Nanobody substitutions against a mitochondrial import inner membrane translocase subunit

A lone tryptophan sits among phenylalanines, methionines and glutamines on the helical binding site of the target, a mitochondrial import inner membrane translocase subunit from Hypocreales. All structures and binding outcomes here are computed rather than measured.

Target sequence: MDMLTASEQRTLEQRMQKRQVKEFMGAFGGLVEHCFNSCVDDFTSKALSSRENGCINRCVLKWMATQQRVSERFQEHNAQITQQMQK

Starting nanobody: QVQLQESGGGLVQAGGSLRLSCAASGSSVSDYIMGWYRQAPGKQRELVAVIVGDITLYADSVKGRFTISRDNAKNTVYLQMDSLRPEDTAVYYCNARFMANLLYSYWGQGTQVTVSS

Computed backbone of the complex, before any changes:
């Protein structure tokens, strides 16, 4: 690590970032599965109804709105910590 | 860290169309959950549309009328708004949420959309 060139360091950082994105996409699939299980009661039909599709869509969007609220609280906390360190 | 710049807002008559653009710099849009939010006067900011990977999602109030898309080559996200209604009047904000750490998100400055009857 300490002996890497700038090009080698950039390559490693890019590979770590891509792995983290791939892990997110896997977790996102789990969210979609959760919403499917919450919204679909009839597994005998091959197609989802308009109501079931709407339910899944709202379920995922609610999760995303929650994530935005969490990230705003985190950023507010970081600003408070930074301000205390500066006095 | 990504910088976002919205454009394409303006005044349009009901039933008309607008296309909003969100040009990103500093990072690739493909590493983010990209979304459009809007805030009308006196209302809370609401999520309108999201694109992540190949998945697009829409608020019920805009489904069938709005289309979110992404052009990775131009590093830009779009919101095509058709069949506009006066209740679509708001400031529209582009948001990028970092997939590698969901605690970090970034906002553009917003673009005004006004729909007259």
């Amino acid at each position: 690590m300490d002996m890497l060139t700038a090009s080698e360091q950039r390559t490693l950082e890019q590979r770590m970032q891509k792995r983290q994105v791939k892990e997110f996409m896997g977790a996102f699939g789990g969210l979609v599965e959760h919403c499917f299980n919450s919204c679909v009661d009839d597994f005998t039909s091959k197609a989802l109804s308009s109501r079931e599709n709407g339910c899944i869509n709202r379920c995922v969007l609610k999760w995303m709105a929650t994530q935005q609220r969490v990230s705003e609280r985190f950023q507010e906390h970081n600003a408070q910590i930074t301000q205390q360190m500066q006095k | 860290q990504v910088q976002l710049q919205e454009s394409g807002g303006g005044l349009v008559q009901a039933g008309g169309s607008l296309r909003l653009s969100c040009a990103a710099s500093g990072s690739s849009v493909s590493d983010y959950i990209m979304g459009w939010y809007r805030q009308a006067p006196g209302k809370q900011r609401e999520l309108v549309a999201v694109i992540v990977g190949d998945i697009t999602l829409y608020a019920d109030s805009v489904k069938g009328r709005f289309t979110i898309s992404r052009d990775n080559a131009k590093n830009t996200v779009y919101l095509q708004m058709d069949s506009l209604r006066p209740e679509d009047t708001a400031v529209y904000y582009c948001n990028a949420r970092f997939m590698a750490n969901l605690l970090y998100s970034y906002w553009g400055q917003g673009t005004q959309v006004t729909v007259s009857s």

Numbering runs sequentially along each chain and follows no antibody scheme. At the start, the binder's CDR2 lies against target Phe24, Phe28, Val60, Leu61 and Met64. CDR3 reaches across target Val21, Trp63, Gln68, Ser71 and Phe74, while CDR1 meets target Gln17. Each mutant is made from the working design, the best one so far, and compared with it.

1. Carrying Y58V, A100K and Y104I, the binder is predicted to bind more weakly than the working design. Beforehand, CDR2 Tyr58 makes a backbone hydrogen bond to target Asn57, while Ala100 and Tyr104 in CDR3 rest on target Gln20 and Phe74, respectively. The mutant cannot be placed reliably, so contacts do not reveal which substitution is responsible. None is kept.

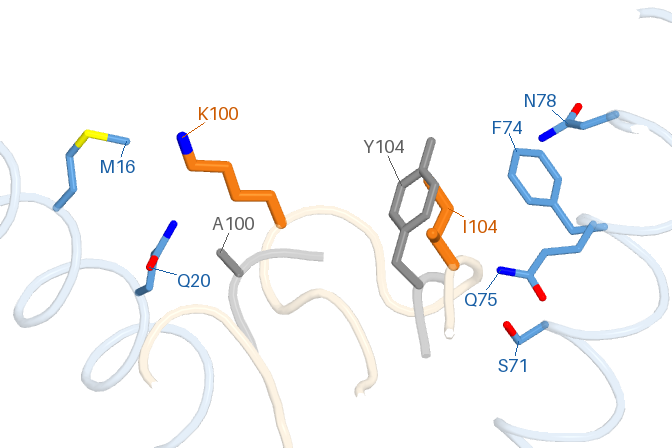
Y104I and A100K near target Gln20 and Phe74, with old side chains in gray, new ones in orange and target residues in blue. The close-ups each come from a single predicted structure, whose polar contacts are dashed; the text follows the consensus of the predictions, so the two can differ.

2. Assessed alone, the Y58V variant is predicted to bind about as strongly as the working design. Valine preserves the backbone hydrogen bond to target Asn57, and binder Val50 picks up contact with target Leu61. A main-chain bond needs no aromatic ring, which probably explains the tolerance. The working design keeps Tyr58.

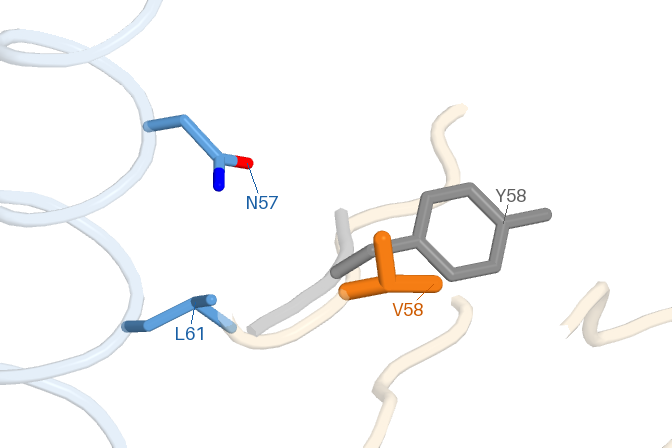
Y58V beside target Asn57 and Leu61.

3. For D31I, V52D and L57M, the predicted effect on binding is unfavorable. In the working design, CDR1 Asp31 hydrogen-bonds to target Gln17, CDR2 Val52 lies against target Phe24 and Phe28, and CDR2 Leu57 meets target Val60 and Leu61. No dependable pose emerges for the mutant. Burying a carboxylate against phenylalanines is a plausible cost, but V52D is not isolated. The set is dropped.

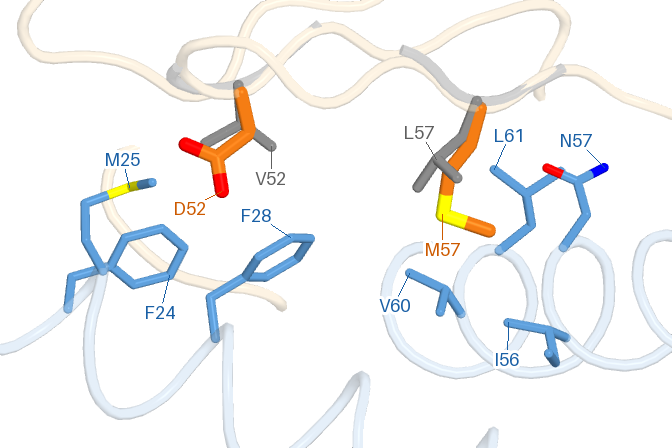
L57M and V52D laid onto the earlier design's pose, near target Phe24, Phe28, Val60 and Leu61.

4. Applied to the working design, D31L and V50F favor binding in the model. Leu31 in CDR1 trades the hydrogen bond to target Gln17 for packing against it. In CDR2, Val50 rests only on target Met64, whereas Phe50 also reaches target Phe28, Val60 and Leu61. Framework Leu47 joins it on Met64. The ring plausibly fills a hydrophobic patch that valine leaves open, though either substitution could contribute. Both are carried forward.

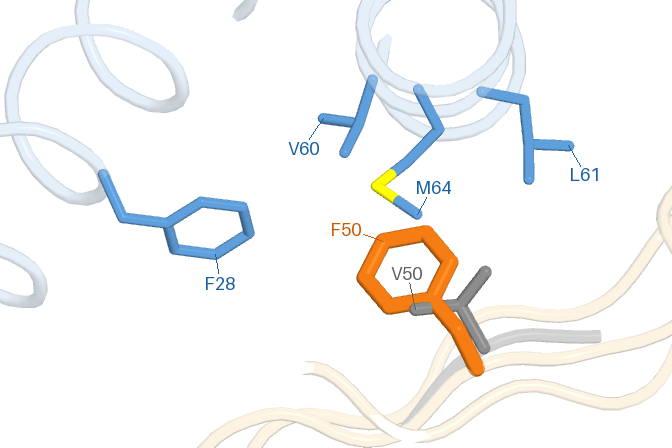
V50F with target Phe28, Val60, Leu61 and Met64.

5. From what the model says, G53M with R97G likely diminishes binding greatly. CDR2 Gly53 only grazes target Met25, while CDR3 Arg97 lies along target Gln67 and hydrogen-bonds to target Gln68 and Ser71. The mutant's placement is uncertain. Glycine at 97 removes a contacting side chain and may loosen the loop, and methionine may crowd position 53. Neither is retained.

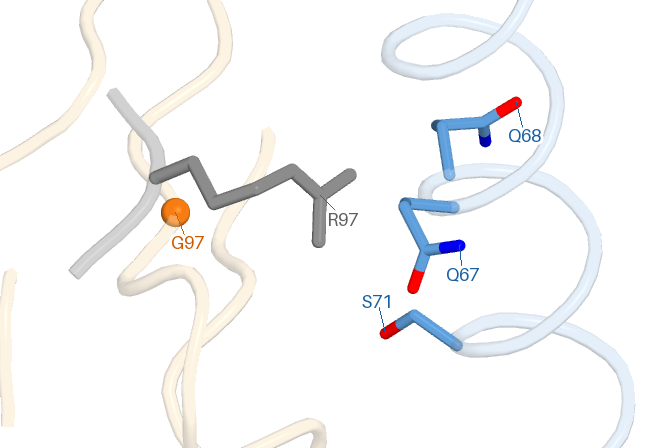
R97G near target Gln67, Gln68 and Ser71.

6. If the A59I, L102I and Y104D mutant is tested, it is expected to come out far behind the working design. CDR2 Ala59 has marginal contact with target Leu61. In CDR3, Leu102 sits against target Phe24 and Trp63, and Tyr104 against target Phe74. The mutant yields no trustworthy complex. Replacing a ring with a charge beside Phe74 could be costly, as could altered branching at 102. The working design stands.

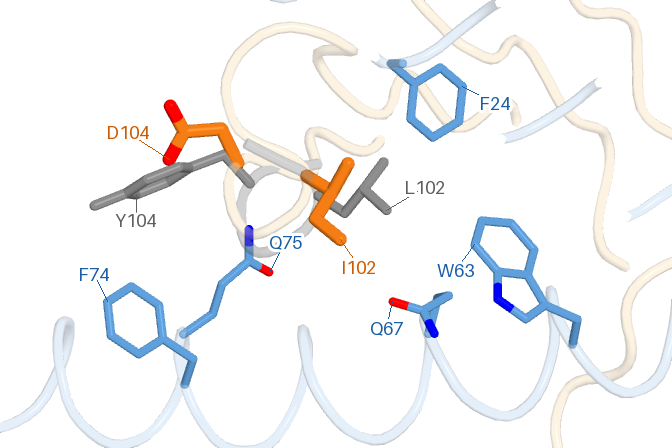
L102I and Y104D with target Phe24, Trp63 and Phe74.

7. With G53L and Y104T, the binder forms a much weaker predicted interaction than the working design. Binder Gly53 originally skims target Met25 and binder Tyr104 leans on target Phe74, but the new contacts cannot be read with confidence. Threonine may be too small to replace the ring, and leucine may not fit where glycine sits. Both are discarded.

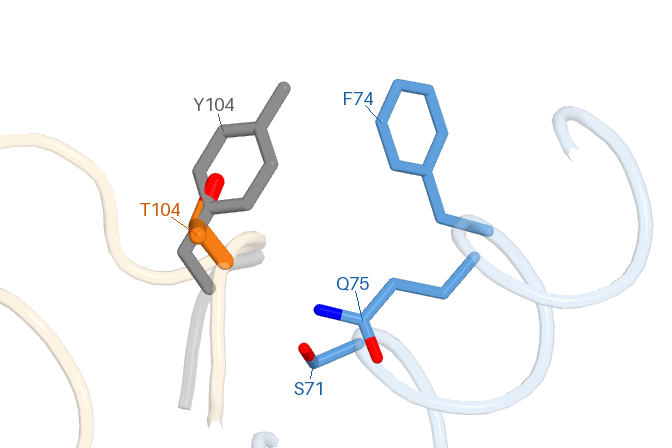
Y104T beside target Ser71, Phe74 and Gln75.

8. The N95S variant is computed to bind the target less strongly than the working design. Asn95, at the base of CDR3, makes only glancing contact with target Gln68, and the serine mutant has no reliable pose. So slight a contact does not explain the loss. The working design keeps Asn95.

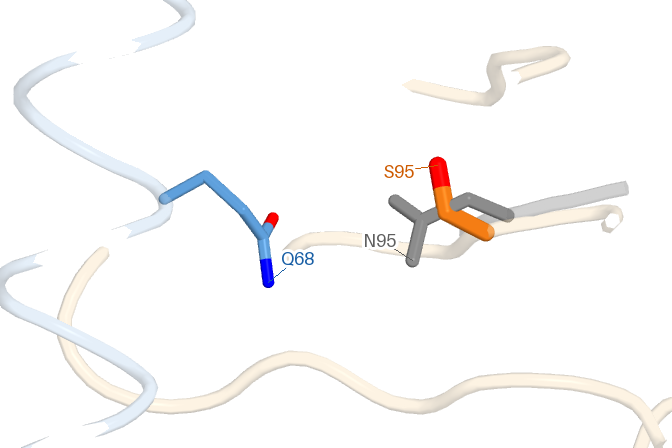
N95S near target Gln68.

9. For L57F against this target, the prediction is favorable. Leu57 in CDR2 touches target Asn57, Val60 and Leu61. Phe57 keeps Val60 and reaches target Phe28, which binder Ile55 no longer contacts. Since this substitution stands alone, the gain belongs to it, and the likely reason is that an aromatic ring suits Phe28 better than an aliphatic neighbor does. L57F enters the working design.

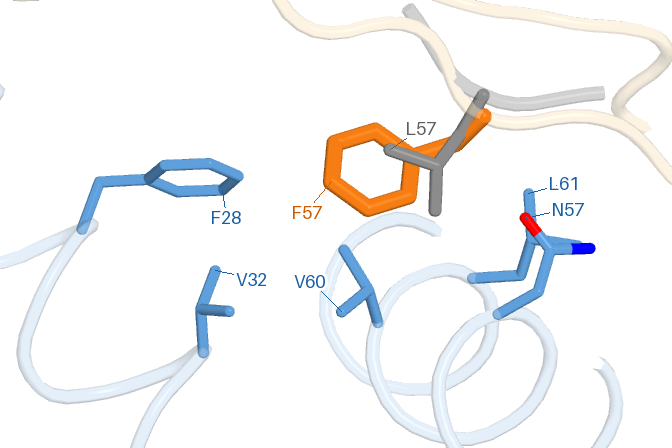
L57F with target Phe28, Asn57, Val60 and Leu61.

10. Introduced together, S30L, V52I and M99L disfavor binding in the model. CDR1 Ser30 brushes target Val21, whereas Leu30 finds no lasting partner. In CDR2, Ile52 keeps valine's contacts with target Met25 and Phe28 but loses target Phe24. CDR3 Leu99 meets target Val21 and Phe24 just as methionine does. The lost packing at 52 may matter, although the effects are not separated. None is adopted.

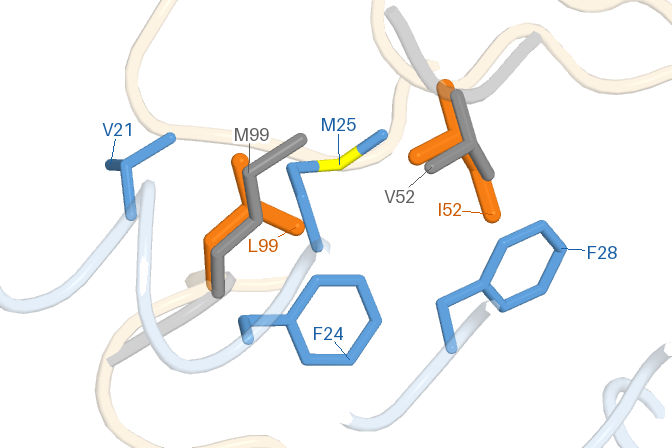
V52I and M99L near target Val21, Phe24, Met25 and Phe28.

11. According to the model, combining F50V, F57L and Y104F likely weakens binding sharply. Binder Val50 retains target Met64 but gives up Val60 and Leu61, and binder Leu57 exchanges target Phe28 for Leu61. Binder Phe104 still meets target Phe74. Elsewhere, binder Ile33 loses target Trp63 and binder Leu47 loses Met64. New CDR3 hydrogen bonds to target Gln67 and Gln68, and binder Ile55 returning to Phe28, do not compensate. Removing the CDR2 rings is the likeliest cause, though the missing hydroxyl at 104 may contribute. The set is rejected.

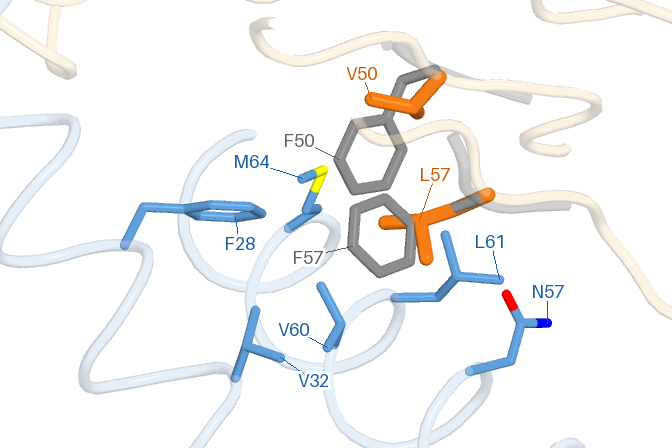
F57L and F50V with target Phe28, Val60, Leu61 and Met64.

12. If Y58V is tested on the present working design, it is expected to come out about level. The backbone hydrogen bond to target Asn57 again survives, and neighboring binder Phe57 adds contact with target Leu61. Position 58 appears to work through its main chain in this background too. The working design is unchanged.

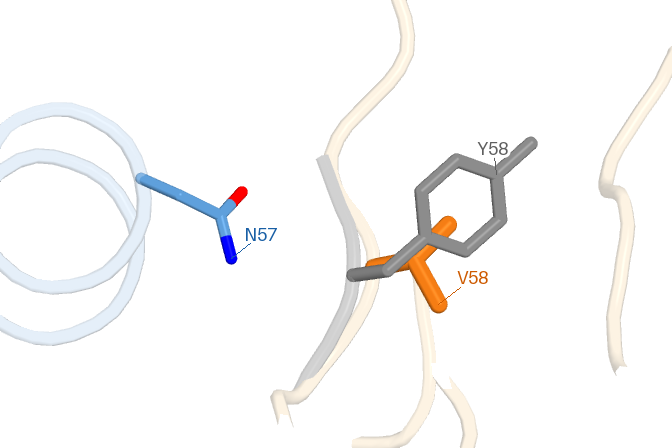
Y58V beside target Asn57.

13. Carrying Y104G, the binder has a far weaker predicted interaction than the working design. The substitution deletes the CDR3 ring that rests on target Phe74, and the model no longer settles on a pose. Here the loss traces to position 104 alone. Missing aromatic packing would also fit the earlier mutants containing isoleucine, aspartate or threonine there, although glycine may additionally make the loop too flexible. Tyr104 stays.

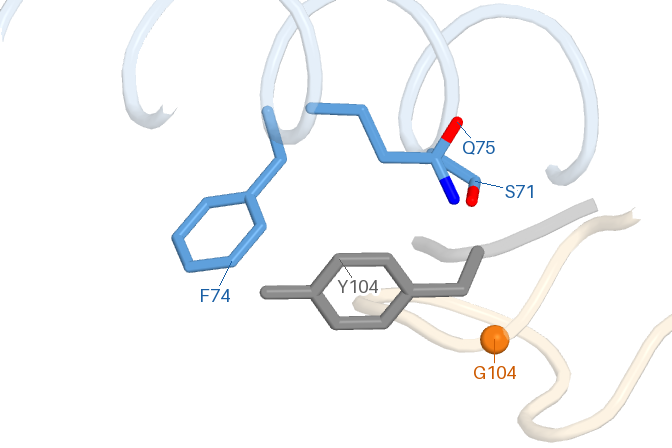
Y104G near target Ser71, Phe74 and Gln75.

14. The S105T variant is modelled as binding about as strongly as the working design. CDR3 Ser105 lightly touches target Gln68, Ser71 and Gln75, while Thr105 makes a backbone hydrogen bond to Gln75. This polar edge seems to accept either small hydroxyl side chain. The substitution is not taken forward.

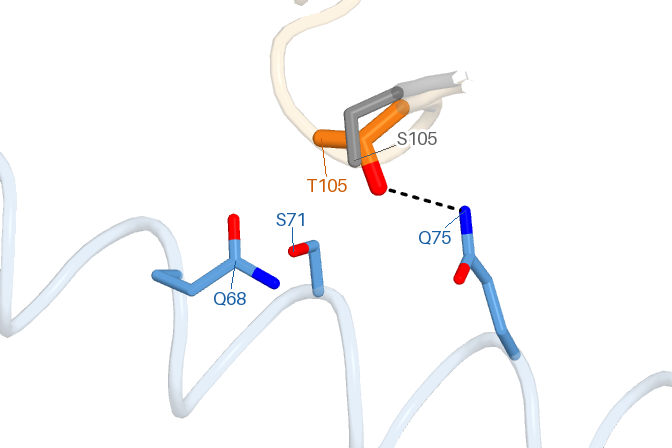
S105T with target Gln68, Ser71 and Gln75.

15. For Y58V, N95S and R97L together, the computed effect is favorable. Binder Val58 keeps the backbone bond to target Asn57, and binder Ser95 remains at the fringe of target Gln68. CDR3 Leu97 lies against target Met64 and Gln67 as arginine does, but gives up the hydrogen bond to Gln68. That glutamine now hydrogen-bonds to binder Ser105 and contacts framework Tyr37, while binder Phe57 gains target Leu61. Leucine may suit the Met64 surface by packing without burying a charge. Alone, Y58V is predicted to be neutral and N95S harmful in an earlier background, but R97L is never isolated, so the gain may depend on the combination. All three are carried forward.

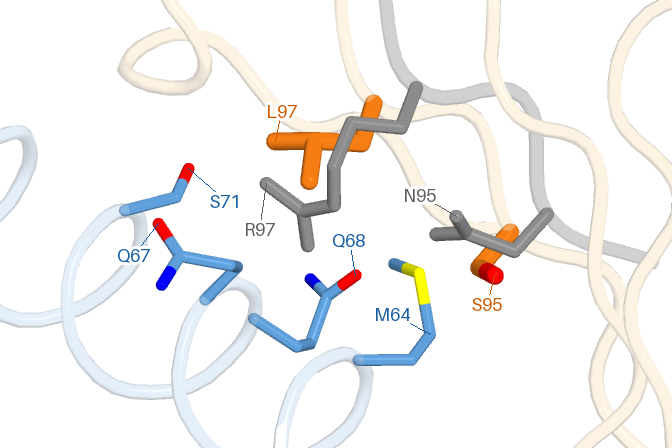
R97L and N95S near target Met64, Gln67, Gln68 and Ser71.

16. Applied to the working design, L102W strongly disfavors predicted binding. CDR3 Trp102 keeps leucine's contacts with target Phe24, Trp63 and Gln67 and adds target Ala27, while framework Leu47 gains target Ala65. However, CDR1 Leu31 and Ile33 lose target Gln17 and Trp63, respectively. The bulky indole may wedge CDR1 away, so that wider contact at one position costs fit elsewhere. Leu102 stays.

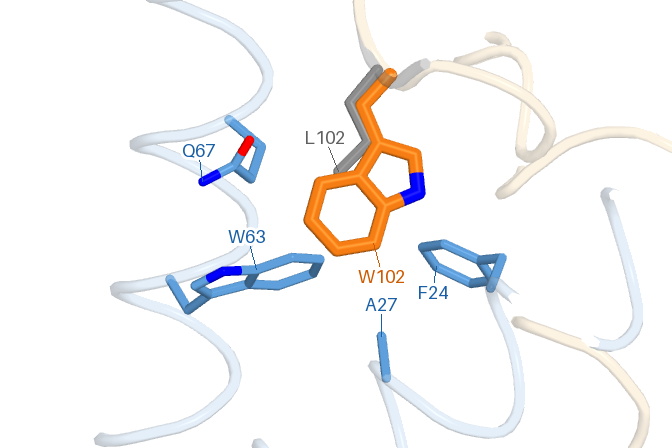
L102W with target Phe24, Ala27, Trp63 and Gln67.

17. From what the model says, F57S likely diminishes binding. The CDR2 ring covers target Phe28, Val60 and Leu61, whereas serine offers a hydrogen bond to target Asn57. Binder Ile33 also loses target Trp63, and binder Leu47 gains target Ala65. A polar bond that competes with water probably cannot repay the lost hydrophobic packing. Phe57 is retained.

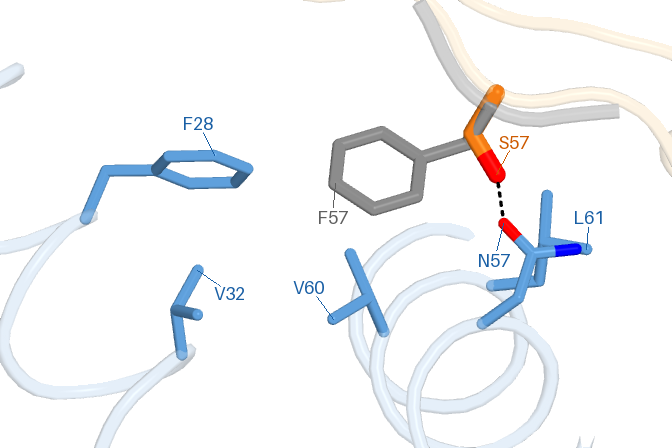
F57S near target Phe28, Asn57, Val60 and Leu61.

18. If I33M, L97M and Y104D are tested together, the mutant is expected to fall far behind the working design. CDR1 Met33 keeps target Phe24 and Met64 but loses Trp63. CDR3 Met97 adds target Gln68 to leucine's contacts, while binder Asp104 leaves target Phe74 and finds no stable partner. Binder Leu31, Leu102 and Ser105 also lose interactions, though new ones form with target Asn57, Ala65 and Glu72. The missing ring at 104 is a plausible cause, given Y104G, but the methionines may share the cost. None is kept.

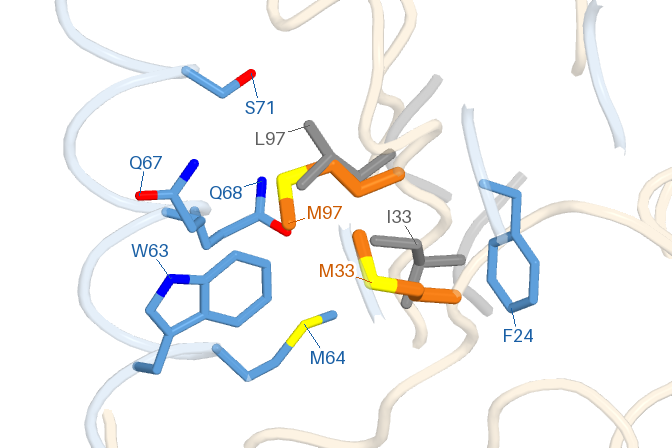
L97M and I33M with target Phe24, Trp63, Met64, Gln67 and Gln68.

19. Carrying F57N and L103I, the binder is predicted to bind much more weakly than the working design. The new CDR2 asparagine hydrogen-bonds to target Asn57 and still touches target Leu61, but loses target Phe28 and Val60. CDR3 Ile103 preserves leucine's backbone bond to target Ser71 and its packing against target Phe74. The visible loss resembles that of F57S, although branching near the backbone at 103 may add a cost that the contacts do not show. Both are dropped.

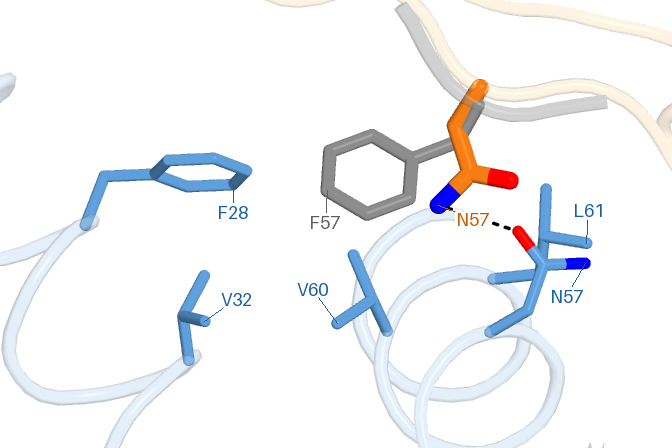
F57N beside target Phe28, Asn57, Val60 and Leu61.

The best design overall is mutant 15, which carries D31L, V50F, L57F, Y58V, N95S and R97L. It is predicted to bind far better than the starting nanobody, with moderate confidence in the modelled interface.

Final sequence: QVQLQESGGGLVQAGGSLRLSCAASGSSVSLYIMGWYRQAPGKQRELVAFIVGDITFVADSVKGRFTISRDNAKNTVYLQMDSLRPEDTAVYYCSALFMANLLYSYWGQGTQVTVSS

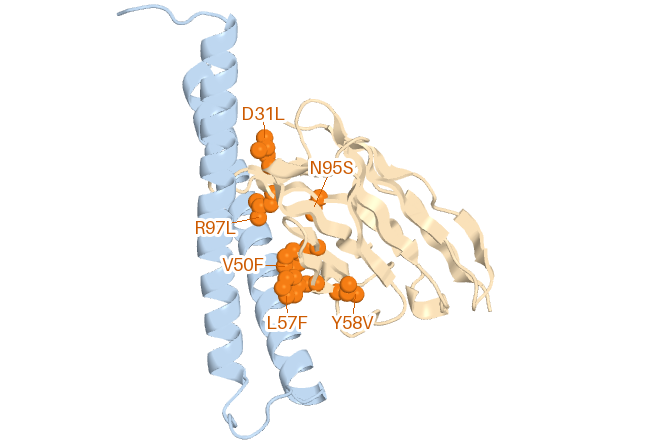
The whole final complex, with the target in pale blue, the binder in pale orange and side chains that differ from the start as orange spheres.

The predictions favor a binder that covers target Phe28, Val60, Leu61 and Met64 with phenylalanines at CDR2 positions 50 and 57, the evidence being most direct for 57. They also favor keeping binder Tyr104 against target Phe74. Around target Phe24 and Trp63, moderate aliphatic size appears to suit, with leucine preferred to tryptophan at binder position 102. Binder Ile33, Val52 and Met99 fit the same picture, as do Leu31 on target Gln17 and Leu97 on target Met64 and Gln67, though support for these comes only from combined substitutions.

Polar contacts border this core. Binder positions 58 and 103 make backbone hydrogen bonds to target Asn57 and Ser71, and a small hydroxyl residue at 105 faces target Gln68, Ser71 and Gln75. Framework Asp60 and Arg45 form salt bridges with target Arg58 and Glu72, respectively, though neither is varied. On the binder, the predictions argue against small polar residues at 57, loss of the ring at 104 and excess bulk at 102, and more tentatively against a charge at 52, a large residue at 53 or glycine at 97.